User: The target is the anti-sigma factor antagonist from Saccharothrix.

Target sequence: MAEQPDVERALSLETTETDGVVVVAVVGEVDMATSPPVRAEVSRRLDARPAALVLDLRRVVFFGTTGISMLVEAEHHARRLGVPLGIAANQACVLRPLAATEVDTLLTVRPDPAAAIEAVLPESQ

Starting nanobody, numbered sequentially along the chain: QVQLVESGGGLVQAGGSLRLSCAASGFIENINLMAWYRQAPGKEREWVAAIYILLDLTKYADSVKGRFTISRDNAKNTVYLQMNSLKPEDTAVYYCYVLSDDEYWGQGTQVTVSA

The two are predicted to dock like this:
């Protein structure tokens, strides 16, 4: 018997906010089928003009070309609004595609959310 | 299935120029970036230049900066690479790359620069 095509590849989101910084944590596979809710959540949070937004990709286990496009679109949106955007990732499945396209040079990528937040927020005295 | 087709490669003397073109066999929606890569014999494929369309940015590898110019024709979804002041170390197979929600690679076109 063929498996049902509606068996969903798991993707879940968890959004937190602390001191005006929004962290959107993504869990699972990022592809054309799963990216719409991520794009929608990121867009909604950016439109509220937080102090910064961080996409936490550390629990992403597949990151195809759709993921690259999603990050470029998010960066473009963030720049239009003047909202700093950070990317937290430390695994090859995310970092390698970004390096191969040199998209990582357009983004602020750090190993974890705390480092990403520090990199994108204005320095304190 | 959309395919990218490169043209304009060939044999040229050092100091010469070539213009590579890359055209899609069909329509590609929502292109995010267009790029050129190259691969010399026995080496890994390397990025050469890109247009990041949404960000309105163009970037070049240090080895080609000032000599190569990437450009595109929006009406035709065609990308070009103007290569001036060519050097023997530019000898490689040049690949066109387009990224939307999918990625597309060309089959490559040979560029050979003789002393």

All structures and outcomes here are model predictions, untested by experiment.

Would you expect p.Leu55Phe + p.Leu57Glu + p.Asp102Glu to help this binder engage the target?

Model: Yes, it is predicted to help, and this variant becomes the parent sequence. Binder Phe55 keeps leucine's contacts with target Glu75, His76, Arg79 and Leu106 and also reaches Val72. Binder Leu57 only grazes target Arg79, whereas Glu57 forms a salt bridge with it. Binder position 102 trades a faint contact with target Thr65 for packing against target Met32. The new charge pair plausibly helps, but no edit is isolated.

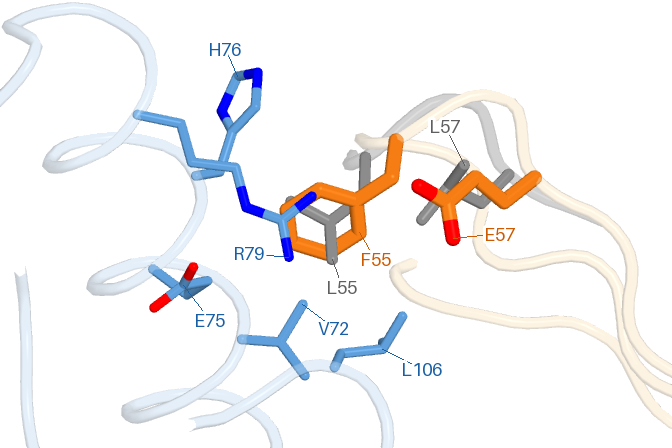
Edits p.Leu55Phe + p.Leu57Glu, old side chains gray and new ones orange, with target Val72, Glu75, His76, Arg79 and Leu106 in blue. Throughout, dashed lines are the polar contacts of just the one model drawn; the discussion ignores those that don't recur across predictions.

User: Would the p.Leu33Pro + p.Tyr97Phe + p.Leu99Tyr variant bind better or worse than the parent sequence?

Model: Far worse, by prediction, with no reliable binding arrangement. In the parent, binder Leu99 rests against target Thr65 and Ile68, while binder Tyr97 and, faintly, Leu33 meet target Thr101. Tyrosine may crowd the helix, or proline may distort CDR1.

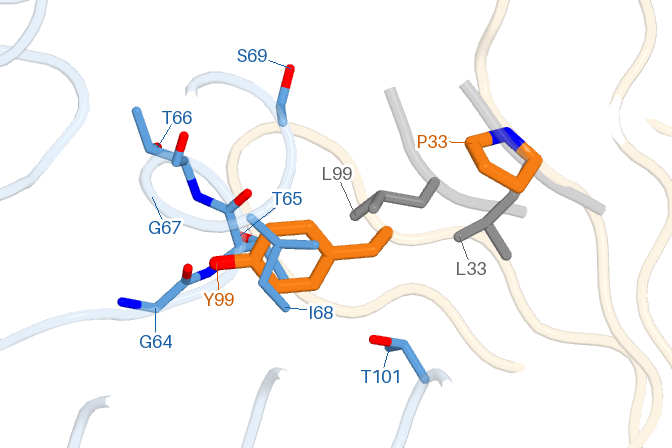
Edits p.Leu99Tyr + p.Leu33Pro overlaid on the parent's pose, with target Thr65, Ile68 and Thr101.

User: With p.Leu33Tyr + p.Tyr52Pro + p.Leu99Trp, would you call the result a stronger or weaker binder?

Model: Much weaker in the model, which cannot place it confidently. Binder Tyr52 normally hydrogen-bonds to the backbone of target Thr101 and lies against target Glu102 and Leu106. Proline cannot supply that bond, and the two added aromatic side chains may also fit poorly.

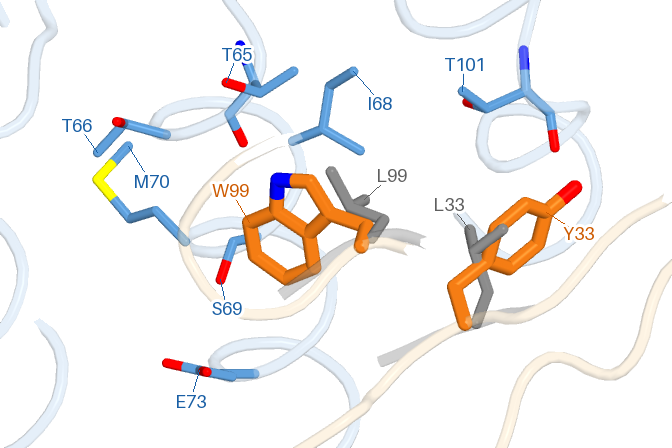
Edits p.Leu99Trp + p.Leu33Tyr overlaid on the parent's pose, with target Thr65, Ile68, Ser69 and Thr101.

User: Is p.Asp101Gly + p.Glu103Asp bad news for binding?

Model: No, the prediction is neither good nor bad, so the parent stays. Binder Asp101 forms a salt bridge with target Arg39 and a hydrogen bond to Ser69, but sits near the target's negative Glu73. Glycine drops both attraction and repulsion, and its backbone bonds to target Thr66 and Ser69, so the effects may cancel. Either acid at binder position 103 contacts target Thr65.

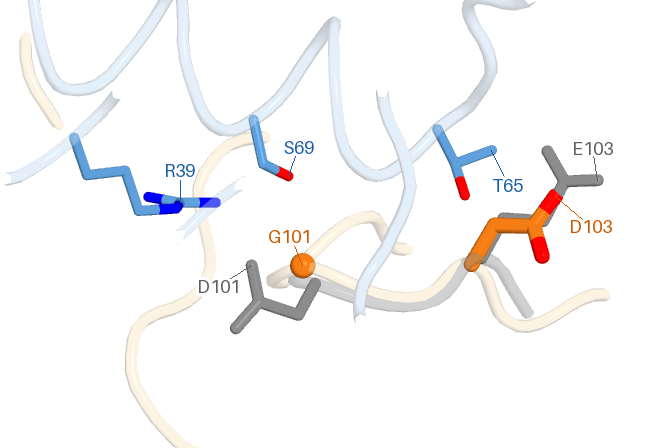
Edits p.Asp101Gly + p.Glu103Asp with target Arg39, Thr65 and Ser69.

User: Say the binder carries p.Asn32His + p.Asp101Leu + p.Glu103Asp. Gain, loss, or no real change in binding?

Model: No real change is predicted. Binder His32 keeps asparagine's contacts with target Ser69 and Val72 and adds a hydrogen bond to Glu73, while binder Asp103 gains one to target Thr65. Binder Leu101, however, only skims the surface and loses the salt bridge to target Arg39, perhaps offsetting those additions.

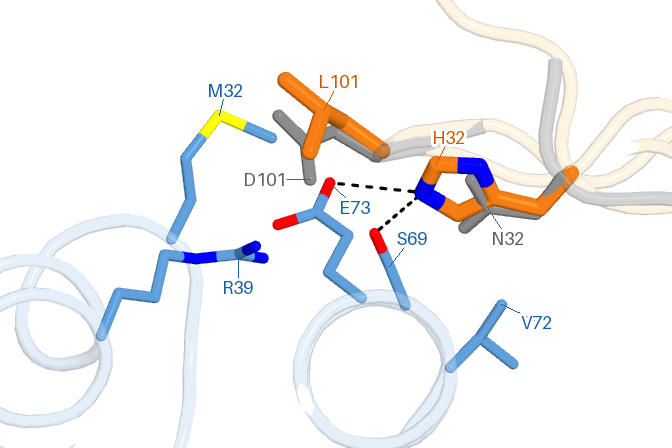
Edits p.Asn32His + p.Asp101Leu with target Arg39, Ser69, Val72 and Glu73.

User: Would you expect p.Leu54Gly + p.Glu57Ser to help engagement?

Model: No, it is expected to hinder it severely. Binder Leu54 lies against target Glu73 and His76, whereas glycine offers only a backbone hydrogen bond to His76. Binder Ser57 loses the salt bridge to target Arg79 and finds no lasting replacement. Both edits probably loosen CDR2's hold on this helix.

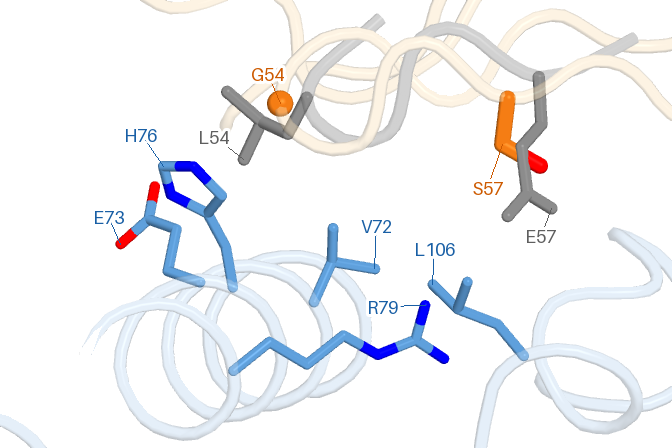
Edits p.Leu54Gly + p.Glu57Ser with target Glu73, His76 and Arg79.

User: Would p.Tyr52Lys + p.Tyr97Ser + p.Glu102Gly bind better or worse than the parent sequence?

Model: Far worse, according to the model, which finds no dependable pose. The edits remove both binder tyrosines that contact target Thr101, plus the side chain touching target Met32. A flexible, charged lysine seems a poor substitute for a ring beside target Leu106, though the blame may be shared.

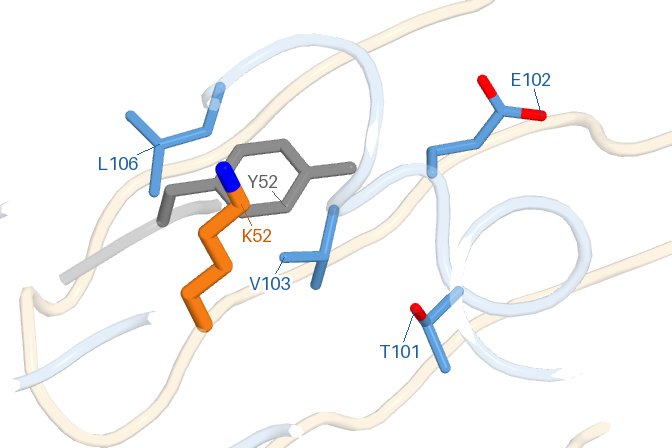
Edit p.Tyr52Lys with target Thr101, Glu102, Val103 and Leu106.

User: Does p.Tyr52Phe + p.Phe55Trp make a stronger or weaker binder?

Model: A much weaker one, by prediction. Binder Phe52 still packs against the target but lacks the hydroxyl that bonds to the backbone of target Thr101. Binder Trp55 touches the same residues as phenylalanine. The missing hydrogen bond is a likely cause, although tryptophan's bulk could also matter.

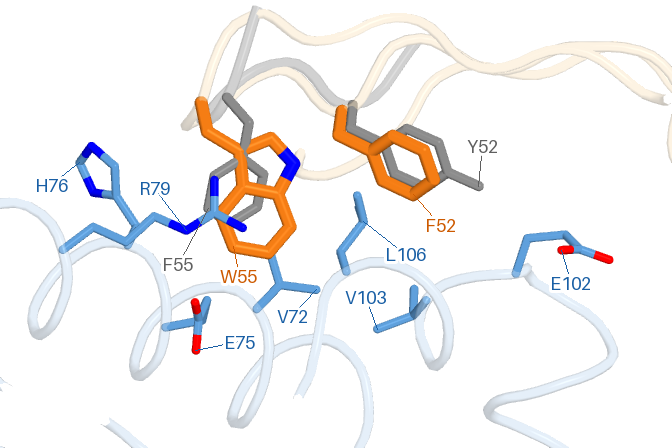
Edits p.Tyr52Phe + p.Phe55Trp with target Val72, His76, Glu102 and Leu106.

User: Is p.Tyr52Trp + p.Asp101Ser bad news for binding?

Model: Yes, the prediction is very bad news, with no trustworthy pose. Other variants replace binder Asp101 without an overall cost, so suspicion falls on Trp52. Its larger ring probably cannot reproduce tyrosine's fit and bond to target Thr101.

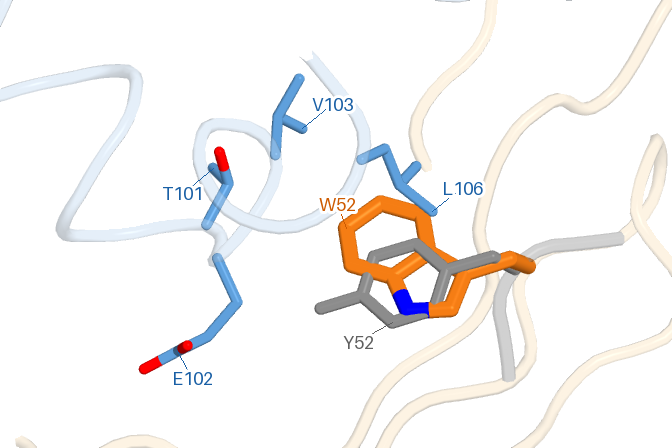
Edit p.Tyr52Trp with target Thr101, Glu102, Val103 and Leu106.

User: Say we introduce p.Phe55Met + p.Leu99Glu. Gain, loss, or no real change?

Model: A large predicted loss, leaving the binder's placement uncertain. Binder Glu99 puts a charge where leucine meets the target's hydrophobic Ile68, which is probably costly. Binder Met55 remains nonpolar but may fill the space between target Val72 and Leu106 differently from phenylalanine.

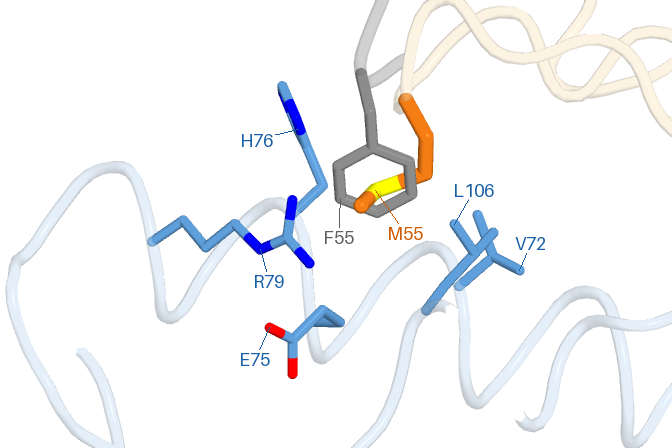
Edit p.Phe55Met with target Val72, Glu75, His76, Arg79 and Leu106.

User: Would you expect p.Asn32Gln + p.Tyr52Ile + p.Leu54Thr to help engagement?

Model: No, it is predicted to hinder it greatly, and no convincing complex emerges. Binder Ile52 cannot make tyrosine's bond to target Thr101. The longer Gln32 might also disturb the binder's contact with target Ser69, and the smaller Thr54 its packing against target His76.

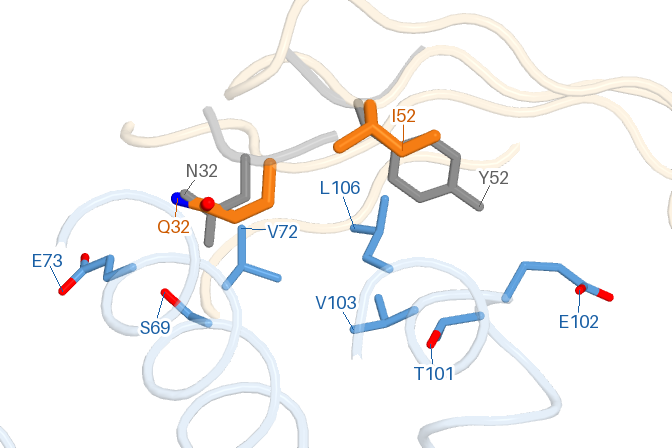
Edits p.Asn32Gln + p.Tyr52Ile with target Ser69, Val72, Thr101 and Leu106.

User: Would p.Phe55Gln + p.Tyr97His + p.Ser100Ala bind better or worse than the parent sequence?

Model: Worse, as modelled. Binder Gln55 hydrogen-bonds to target Glu75 and the Val72 backbone, but of phenylalanine's broad packing it keeps only target Leu106. Binder His97 merely brushes target Thr101, and binder position 100 stays marginal. Binder Asp101 also loses its salt bridge to target Arg39. The new polar bonds apparently fail to cover these losses.

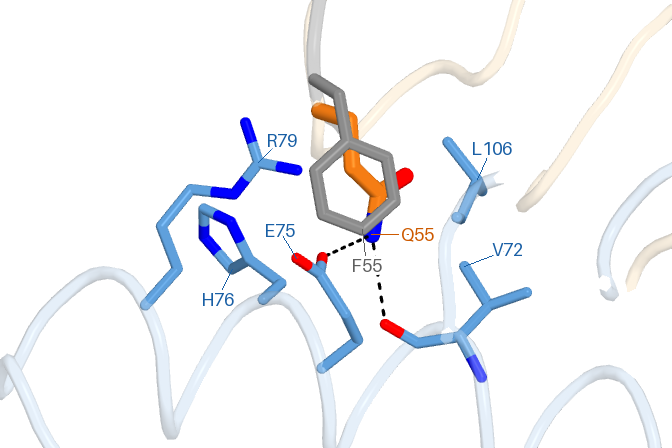
Edit p.Phe55Gln with target Val72, Glu75, His76, Arg79 and Leu106.

User: With p.Leu54Met + p.Phe55Leu, is the binder stronger or weaker?

Model: Neither; predicted binding is comparable, and the parent stays. Binder Leu55 reaches the same target residues as phenylalanine, suggesting that a ring is not essential. Binder Met54 keeps contact with target Glu73 and His76, adding Val72 and a backbone bond to His76. Binder Lys59 trades its hydrogen bond to target Thr105 for packing against Leu106.

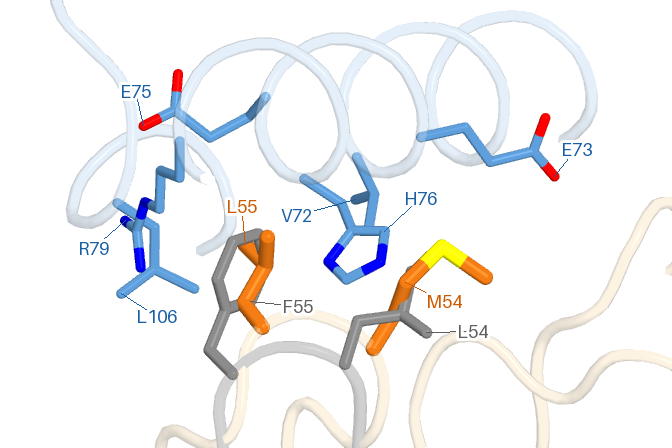
Edits p.Leu54Met + p.Phe55Leu with target Val72, Glu73, His76 and Leu106.

User: Is p.Ile31Pro + p.Asn32Val bad news for binding?

Model: No, the prediction is good news, and this variant becomes the parent sequence. Binder Val32 gives up asparagine's hydrogen bond to target Ser69 but still sits against Ser69 and Val72. Binder Leu33 now packs against target Thr101, and binder Tyr52 against target Val103. Binder position 31 has no persistent contact before or after. Proline may stiffen CDR1, and valine may suit the target's nonpolar Val72, but their contributions cannot be separated.

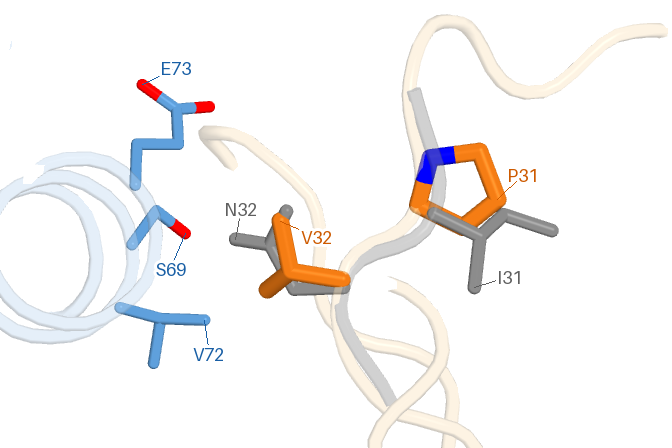
Edits p.Ile31Pro + p.Asn32Val with target Ser69, Val72 and Glu73.

User: Say we add p.Ile53Pro + p.Glu103Asp. Gain, loss, or no real change?

Model: No real change in computed binding, so neither edit is kept. Neither residue at binder position 53 steadily touches the target, and binder Asp103 meets target Thr65 as glutamate does.

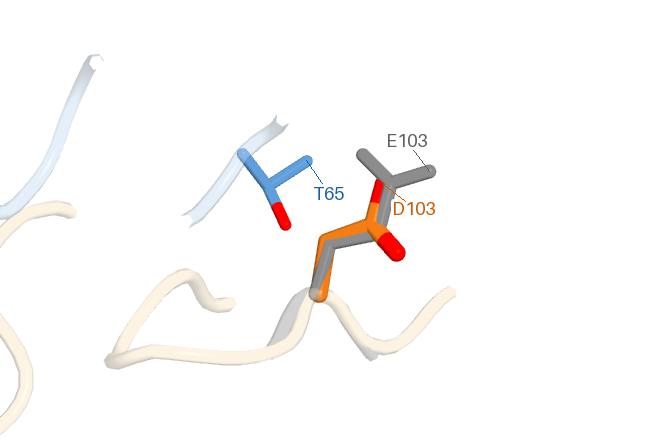
Edit p.Glu103Asp with target Thr65.

User: Would you expect p.Glu29Pro + p.Ile53Pro + p.Glu103Asp to help engagement?

Model: No, predicted engagement seems unaffected. Binder positions 29 and 53 make no stable contacts either way, and Asp103 preserves the contact with target Thr65. Binder Tyr52 loses its packing against target Glu102 and Val103 without an evident penalty.

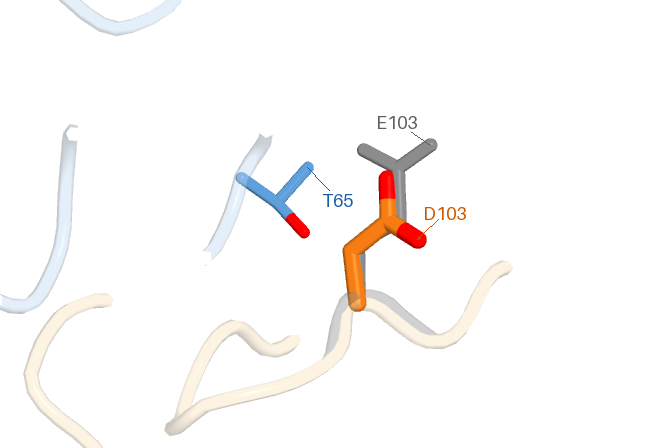
Edit p.Glu103Asp beside target Thr65.

User: Which design comes out best, and what does this target want from a binder?

Model: The best design carries p.Ile31Pro + p.Asn32Val + p.Leu55Phe + p.Leu57Glu + p.Asp102Glu. It is predicted to bind better than the start, with a confidently modelled interface.

Final sequence: QVQLVESGGGLVQAGGSLRLSCAASGFIENPVLMAWYRQAPGKEREWVAAIYILFDETKYADSVKGRFTISRDNAKNTVYLQMNSLKPEDTAVYYCYVLSDEEYWGQGTQVTVSA

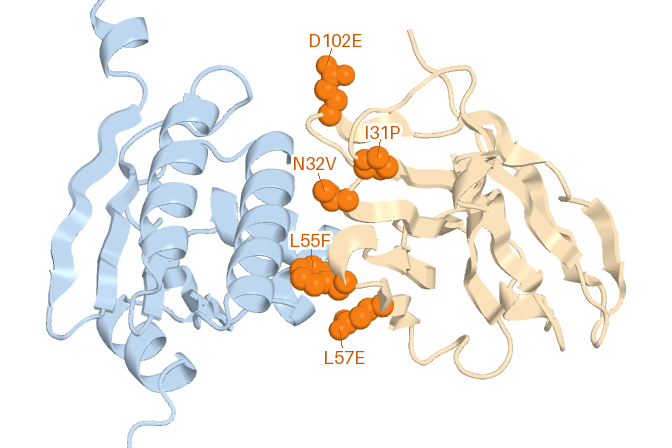
The final complex, with the target pale blue, the binder pale orange and side chains that differ from the start as orange spheres.

The predictions favor an interface built around CDR2. Binder position 52 appears to need tyrosine, whose ring lies against target Leu106 while its hydroxyl reaches the Thr101 backbone. Every variant replacing it fares far worse, though each carries other edits too. Along the target helix from Val72 to Arg79, the favored binder residues are leucine or methionine at 54, phenylalanine or leucine at 55, and glutamate at 57 to pair with the arginine.

Elsewhere on the binder, the predictions favor Pro31 with Val32, and keeping Leu99 against target Ile68. Binder positions 101 and 103 are more forgiving. The changes to avoid, judging from combined edits, are replacing Tyr52 or Tyr97, shrinking positions 54 and 57, making 55 polar, and putting an acid or a bulky ring at 99.